Q: What surface does this 82-residue minibinder cover on its target, a phage protein from Staphylococcaceae?

Target: MKIKRKVQKNLPQLIEWVWKNGMRNIQYVCDNFESKSVVFNNEGKSEFSEHYSYSPEDTFTVEVEEEIDEETKLGLLLDHFINPYGQHYVGNIYQNRSINDVLEENDEMEISTNSIHLFDKETKEFILIWRDGKLVE

Starting binder: MSEKMKKYLELLKAQPDELKEEKNGDEPKKKLDKDIDFDEVLEYAKAVAEADEGELEAFLKEQEELKKELKRLFKEFKRFRR

Backbone model:
């Protein structure tokens, strides 16, 4: 399963990443200074804002896809379980745990895990990542 | 702790109480699952996810206590129902 997350890159890392991926017609702004930007034009060439100096401390946020599995430690998970009598219960919140960590705790409680959601810090939404015994495709 | 975080804890706390009522054979005073909208639960969970470090730590400590109680109750019910 692939999720999207935001990663900070400095200027050399940004340029390398953009050129390696052949990206065009896209703009990135400096995280701490919105007027300071880098544009990659329709030919993939980098264009810098004329009135600014760029330093090693400048960061740019990009969105990357990260592949996850049941062992990947994730920032914040919410489970939804079913008790032994078939009632749906509000589950527990887990910090810095994997899907398997959640499944193991629920197995110790002898309850069934219905689903697991991951909190996406950027969108501020819970994303369904596991249901019915498998990762969501 | 914010009001939504307190709501989430109330939902967690209600689960052990409902189970105790079913074990005794008494008429349940409340039906937790019947009235829960999962979209509403996600909204409460967002408040937990966005809480500052101190509030999240307090929430997780209370959650651990409730998990221990729930675990004990589920194992006790399994023994009686067999």
């Amino acid at each position: 399963m692939k999720i999207k997350r935001k990663v900070q890159k400095n200027l050399p890392q940004l340029i390398e990443w953009v050129w390696k991926n052949g990206m065009r017609n896209i703009q990135y702004v400096c995280d701490n200074f919105e007027s300071k930007s880098v544009v990659f034009n329709n030919e993939g060439k980098s264009e810098f804002s004329e009135h600014y100096s760029y330093s090693p401390e400048d960061t740019f946020t990009v969105e990357v896809e990260e592949e996850i599995d049941e062992e990947t430690k994730l920032g914040l998970l919410l489970d939804h379980f079913i008790n032994p009598y078939g009632q749906h219960y509000v589950g527990n919140i887990y910090q810095n745990r994997s899907i398997n960590d959640v499944l193991e705790e629920n197995d110790e409680m002898e309850i069934s895990t219905n689903s697991i959601h991951l909190f996406d810090k950027e969108t501020k939404e819970f994303i369904l990542i596991w249901r019915d015994g498998k990762l969501v495709e | 702790m914010s009001e939504k975080m307190k709501k989430y804890l109330e939902l967690l706390k209600a689960q052990p109480d409902e189970l105790k009522e079913e074990k005794n054979g008494d008429e349940p005073k409340k039906k937790l699952d019947k009235d829960i909208d999962f979209d509403e639960v996600l909204e409460y969970a967002k408040a937990v996810a966005e809480a500052d470090e101190g509030e999240l730590e307090a929430f997780l400590k209370e959650q651990e206590e409730l998990k221990k109680e729930l675990k004990r109750l589920f194992k006790e019910f399994k023994r009686f129902r067999r």

A: Its three helices cover strands rich in aromatic and aliphatic side chains, along with neighboring loops and an acidic helical edge. The structures are predictions, and every shift in binding comes from a computer model's assessment of them, with nothing measured.

Q: Each round alters the best binder so far, the incumbent. What does A49K+L56K+K67R do?

A: Predicted affinity falls sharply. In helix 2, K49 puts a charge against the target's hydrophobic L76 and F119, a likely cost, and neighboring E50 loses its salt bridge to target K124. Position 56 still only grazes the target. R67 keeps the bridge to target E105 and adds a hydrogen bond to Y94.

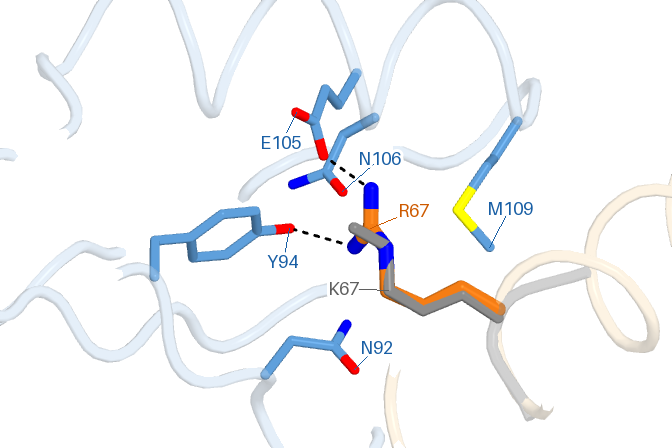
K67R, with the old side chain gray, the new one orange, and target residues including N92, Y94 and E105 blue. Throughout, dashed lines are the polar contacts of just the one model drawn; the text follows the consensus of the predictions, so the two can differ.

Q: What about A45G+E50Q?

A: Computed binding goes up, and this becomes the incumbent. G45 retains only a light touch on target F126, while Q50 trades the salt bridge with target K124 for packing. Binder Y8 and F38 now reach target L78, so helix 2 may settle more snugly, though neither change can be credited alone.

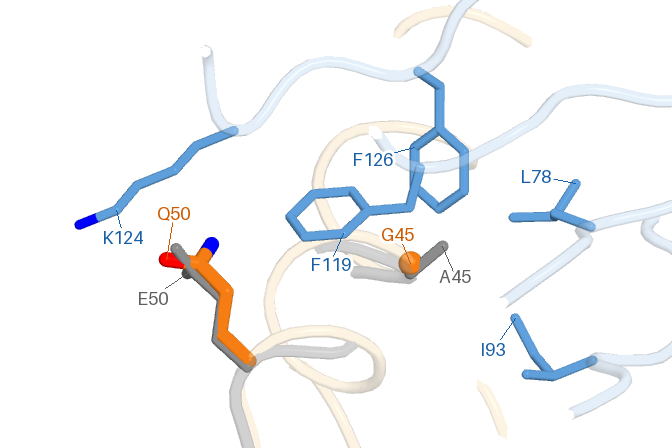
A45G+E50Q beside target L78, F119, K124 and F126.

Q: And Y8A+K46I+K67R?

A: It is inferior by the score. Y8, in helix 1, lies against target L78, V90 and I93 and hydrogen-bonds to the G91 backbone; alanine does none of this. I46 keeps its aromatic neighbors but cannot form the salt bridge to target E125. These losses probably outweigh R67's new contact with target M109.

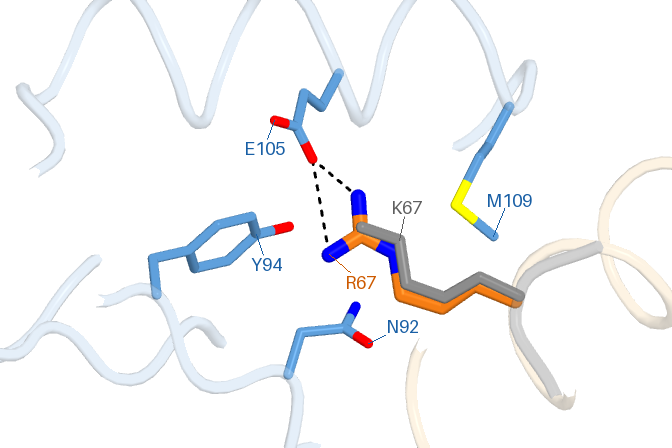
K67R near target N92, E105 and M109.

Q: How does L32V+K78N fare?

A: Predicted affinity is about level, so the incumbent stays. V32, in a loop, lets go of target Q87. In helix 3, N78 replaces the salt bridge to target E110 with a hydrogen bond and meets P84, apparently a fair exchange.

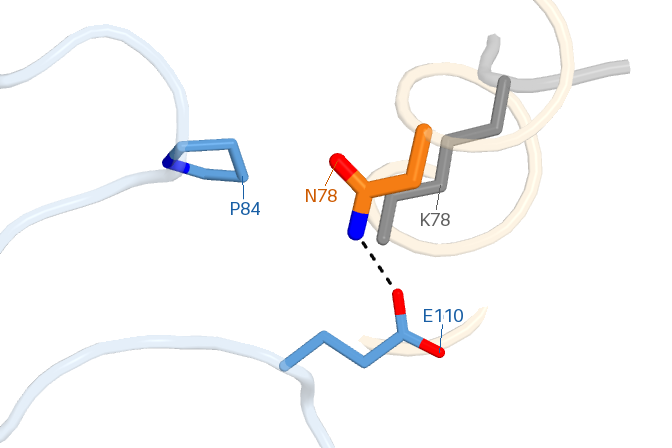
K78N with target P84 and E110.

Q: What comes of E18G+K31R+F38W?

A: The calculation favors it, and all three changes carry forward. W38, in helix 2, keeps target H80 and H117 and swaps L78 for V90. Loop residue R31 rests on target Q87 and bonds backbone to backbone with H88, while binder K29 gains a backbone hydrogen bond to target Q87. The broader ring and the secured loop are both plausible contributors; position 18 has no lasting contact either way.

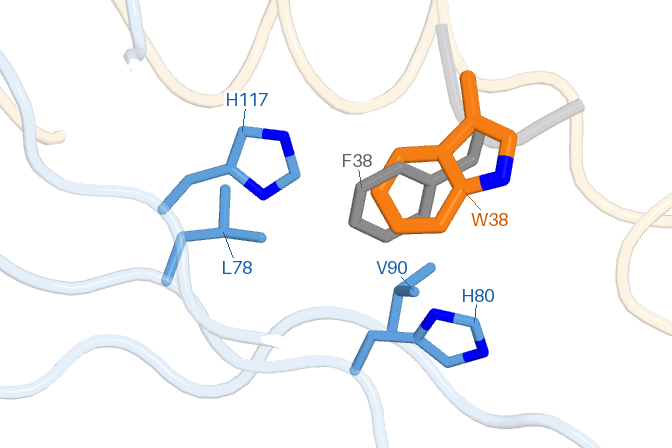
F38W among target L78, H80, V90 and H117.

Q: And V41I+K78N?

A: Computed binding hardly moves, and neither change is kept. I41 meets target V90 just as valine does. N78 again hydrogen-bonds to target E110, giving up the salt bridge and a backbone hydrogen bond to Y85, which suggests this charge is dispensable.

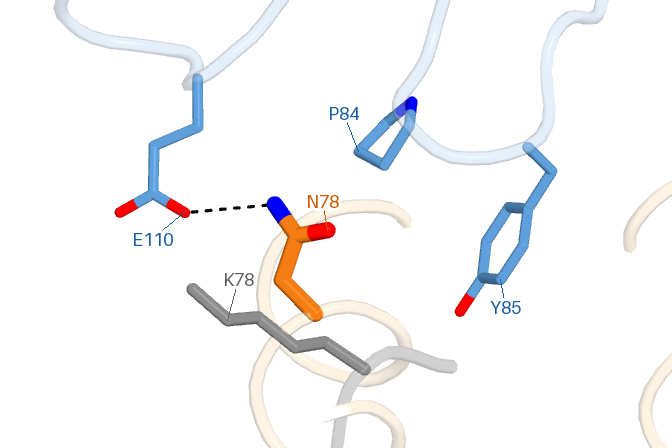
K78N beside target P84, Y85 and E110.

Q: What does L42I+D52P do?

A: It roughly ties by the score, leaving the incumbent in place. Either aliphatic isomer at 42 covers target F126, and loop position 52 makes no stable contact before or after.

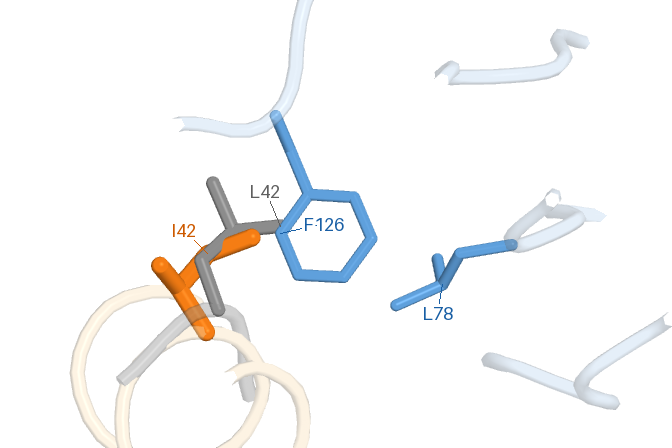
L42I near target L78 and F126.

Q: How about L12A+A49L?

A: This pair is predicted to weaken binding. A12 still touches target G91, and L49 adds target I93 and F126 to its neighbors. However, binder K46 loses its bridge to target E125, and binder W38 leaves target H80. The extra bulk may nudge helix 2 out of place.

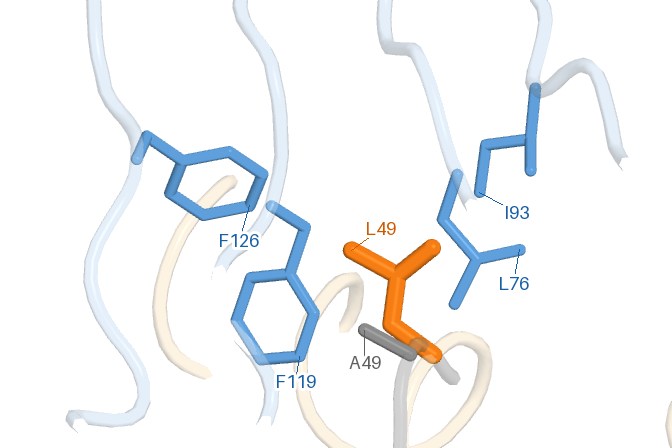
A49L among target L76, I93, F119 and F126.

Q: And R31H+L32K+F59E?

A: The calculation strongly disfavors it. No reliable binding arrangement emerges, so the new contacts are unknown. In the incumbent, R31 holds the target's H88 backbone and F59, in helix 3, covers target I93. A carboxylate beside that hydrophobic residue could be costly, as could disturbing the loop.

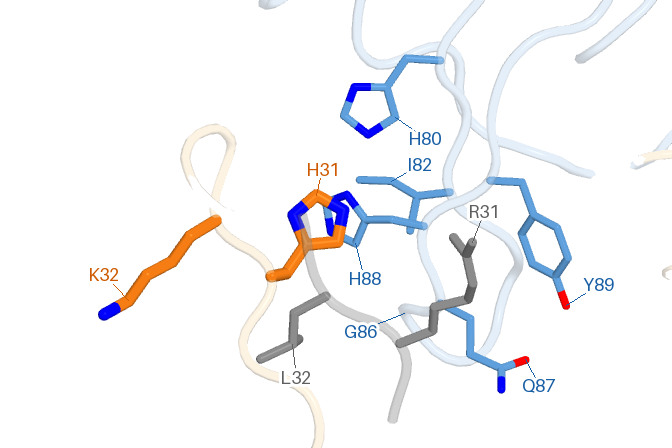
R31H+L32K, with the variant overlaid on the earlier design's pose, near target Q87, H88 and Y89.

Q: What happens with L42Y+L56S?

A: Computed binding goes down. Y42 keeps target F126 and gains a hydrogen bond to H117. In helix 3, though, S56 scarcely reaches target Q95, binder L60 leaves target I93, and binder K67 loses its bond to target Y94. That loosening may outweigh the gain.

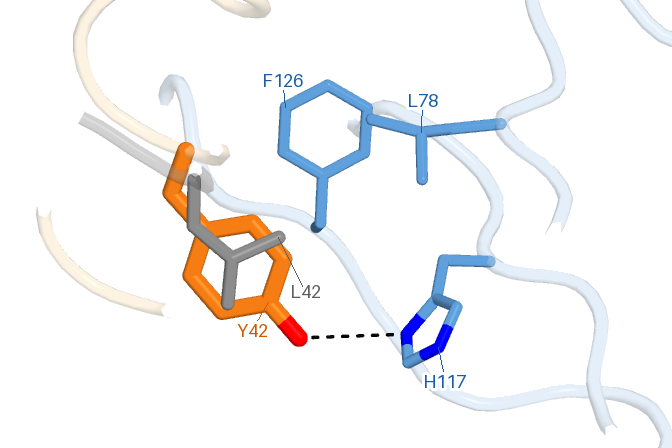
L42Y with target L78, H117 and F126.

Q: And L32G+F74Y+F77A?

A: Predicted affinity is essentially unchanged, and the incumbent stands. Late in helix 3, Y74 keeps target N83 and I111 while exchanging F81 and Y89 for P84. A77 still meets target Y85, so a ring there seems optional. Position 32 remains peripheral.

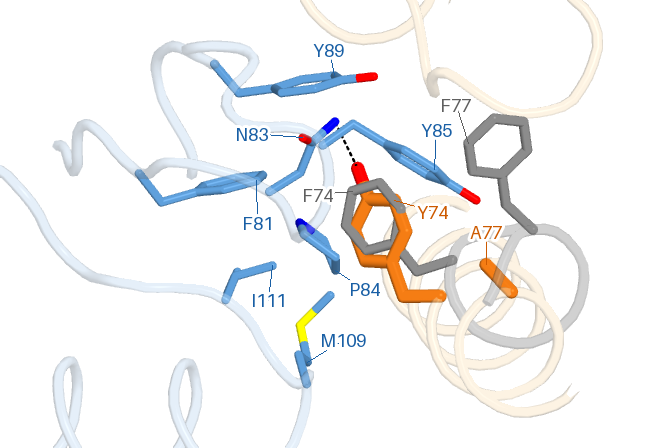
F74Y+F77A near target F81, N83, Y85 and I111.

Q: How does Y8V+W38H+R81W compare?

A: By the score, it is inferior. V8 loses tyrosine's packing and backbone hydrogen bond, H38 retains only target H80, and W81, near the binder's end, leaves target Y85. Binder K29 and R31 also lose backbone bonds. Smaller side chains at 8 and 38 probably leave their sites underfilled.

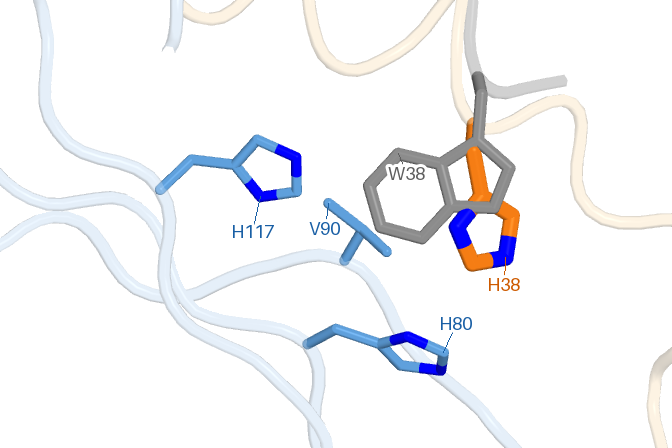
W38H beside target H80, V90 and H117.

Q: What about I36T+W38Y+Q50T?

A: Predicted affinity falls steeply. The more polar T36 gives up isoleucine's hold on target H88 and V90. Y38 hydrogen-bonds to target H80 but loses H117, and T50 no longer reaches target K124. The backbone bonds of binder K29 and R31 vanish too, suggesting that positions 36 and 38 help brace the loop.

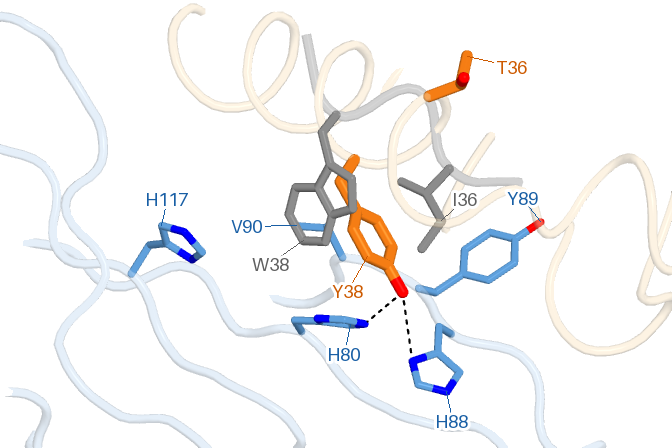
I36T+W38Y among target H80, H88, V90 and H117.

Q: And V41F+L42F+L60Y?

A: This round is disfavored by the calculation. F41 stays on target V90, F42 adds target L78 and H117, and Y60 adds target Q95. Yet binder Q63 loses packing against target I93, and binder K67 its bond to target Y94. The rings may crowd helix 3.

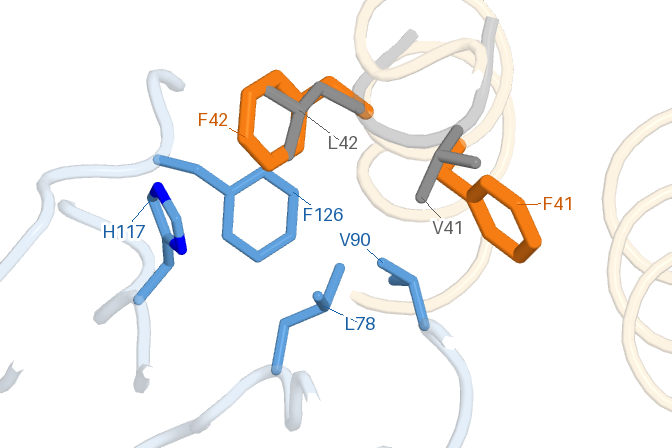
V41F+L42F near target L78, V90, H117 and F126.

Q: What does G45A+F74H+F77M do?

A: It is predicted to weaken binding. A45 regains packing against target F126, and M77 keeps target Y85. The more polar H74 leaves target F81, N83, Y89 and I111 for P84, E110 and a hydrogen bond to the M109 backbone. Vacating that largely hydrophobic patch is a plausible cause, though the restored methyl at 45 may also matter.

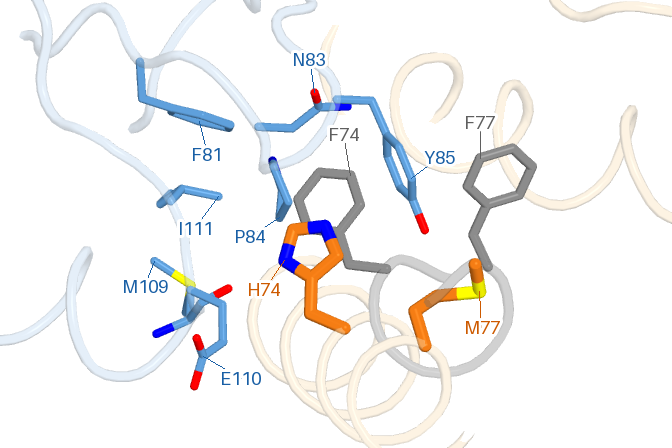
F74H+F77M with target F81, P84, Y85, M109 and I111.

Q: How about Q15I+Q50E+Q63K?

A: Computed binding goes down a long way. I15, in helix 1, contacts target F81 and Y89 but lacks the amide that bonds to the V90 backbone. E50 recovers the bridge to target K124 while losing F119. K63 keeps its bond to the target's I93 backbone but sheds the packing around it. Any of the three glutamines could matter.

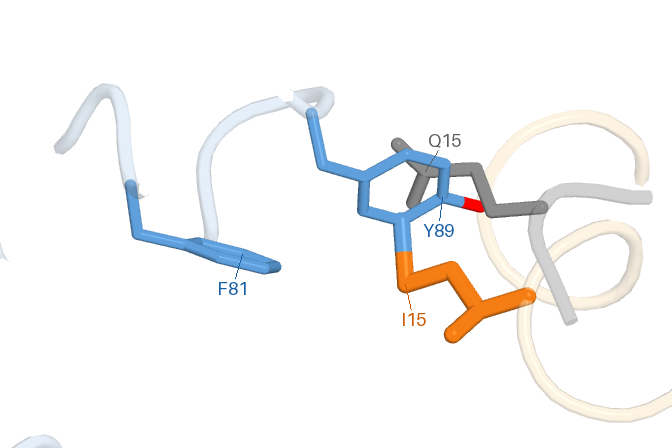
Q15I beside target F81 and Y89, with the old binder overlaid on the new pose.

Q: And L12N+Q63L?

A: It is far inferior by the score. N12 merely brushes target G91, where leucine packs. L63 still lies against target N92 and I93 but cannot hydrogen-bond to the I93 backbone, possibly leaving a buried polar group without a partner.

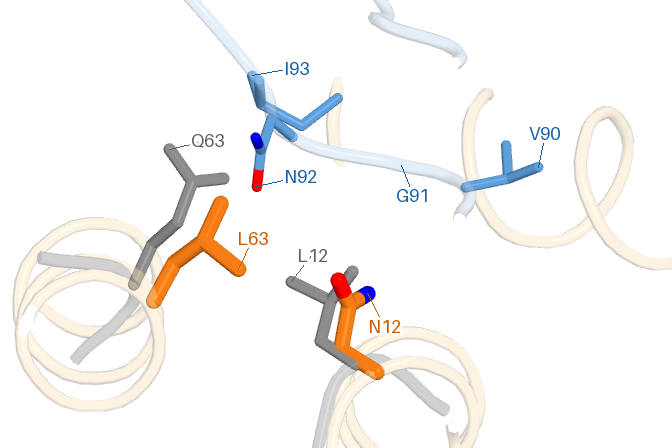
L12N+Q63L along target V90, G91, N92 and I93.

Q: What comes of Q15R+R81Q?

A: The calculation has no real preference, so the incumbent remains. R15 preserves packing against target Y89 and the bond to the V90 backbone, adding another to N92. Q81 still meets target Y85. Lost packing against target G91 may offset the extra bond.

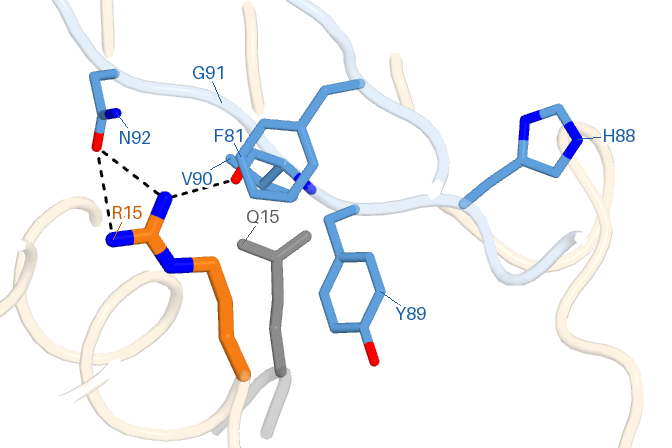
Q15R near target Y89, V90 and N92.

Q: Which design is best overall?

A: The one carrying E18G+K31R+F38W+A45G+E50Q. It is predicted to bind more strongly than the start, with a confidently modelled interface.

Its sequence: MSEKMKKYLELLKAQPDGLKEEKNGDEPKKRLDKDIDWDEVLEYGKAVAQADEGELEAFLKEQEELKKELKRLFKEFKRFRR

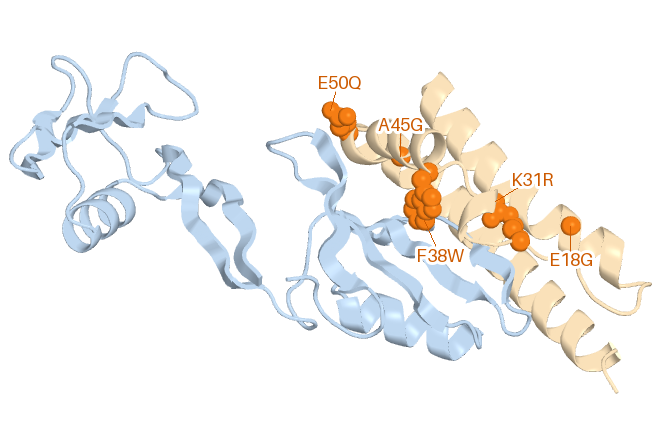
The final complex, target pale blue and binder pale orange, with side chains that differ from the start as orange spheres.

Q: So what does this target want from a binder?

A: Because the changes come in groups, individual roles are inferred. The predictions favor large aromatics at binder positions 8, 38 and 74: tyrosine over target L78 and I93, tryptophan over target H80, V90 and H117, and phenylalanine or tyrosine by target N83 and I111. Binder I36 and F59 supply further hydrophobic cover.

They also favor hydrogen bonds to the target's backbone at H88, V90 and I93, provided respectively by the binder's loop at 31, glutamine or arginine at 15, and glutamine at 63. Near target F119 and F126, the preferred binder has small residues at 45 and 49, glutamine at 50, and K46 paired with target E125.

Binder positions 32, 77 and 78 appear tolerant. The predictions argue against charge at 49 or 59, bulk at 49, several added rings around 41, 42 and 60, smaller residues at 8 or 38, and purely hydrophobic side chains at 15 or 63.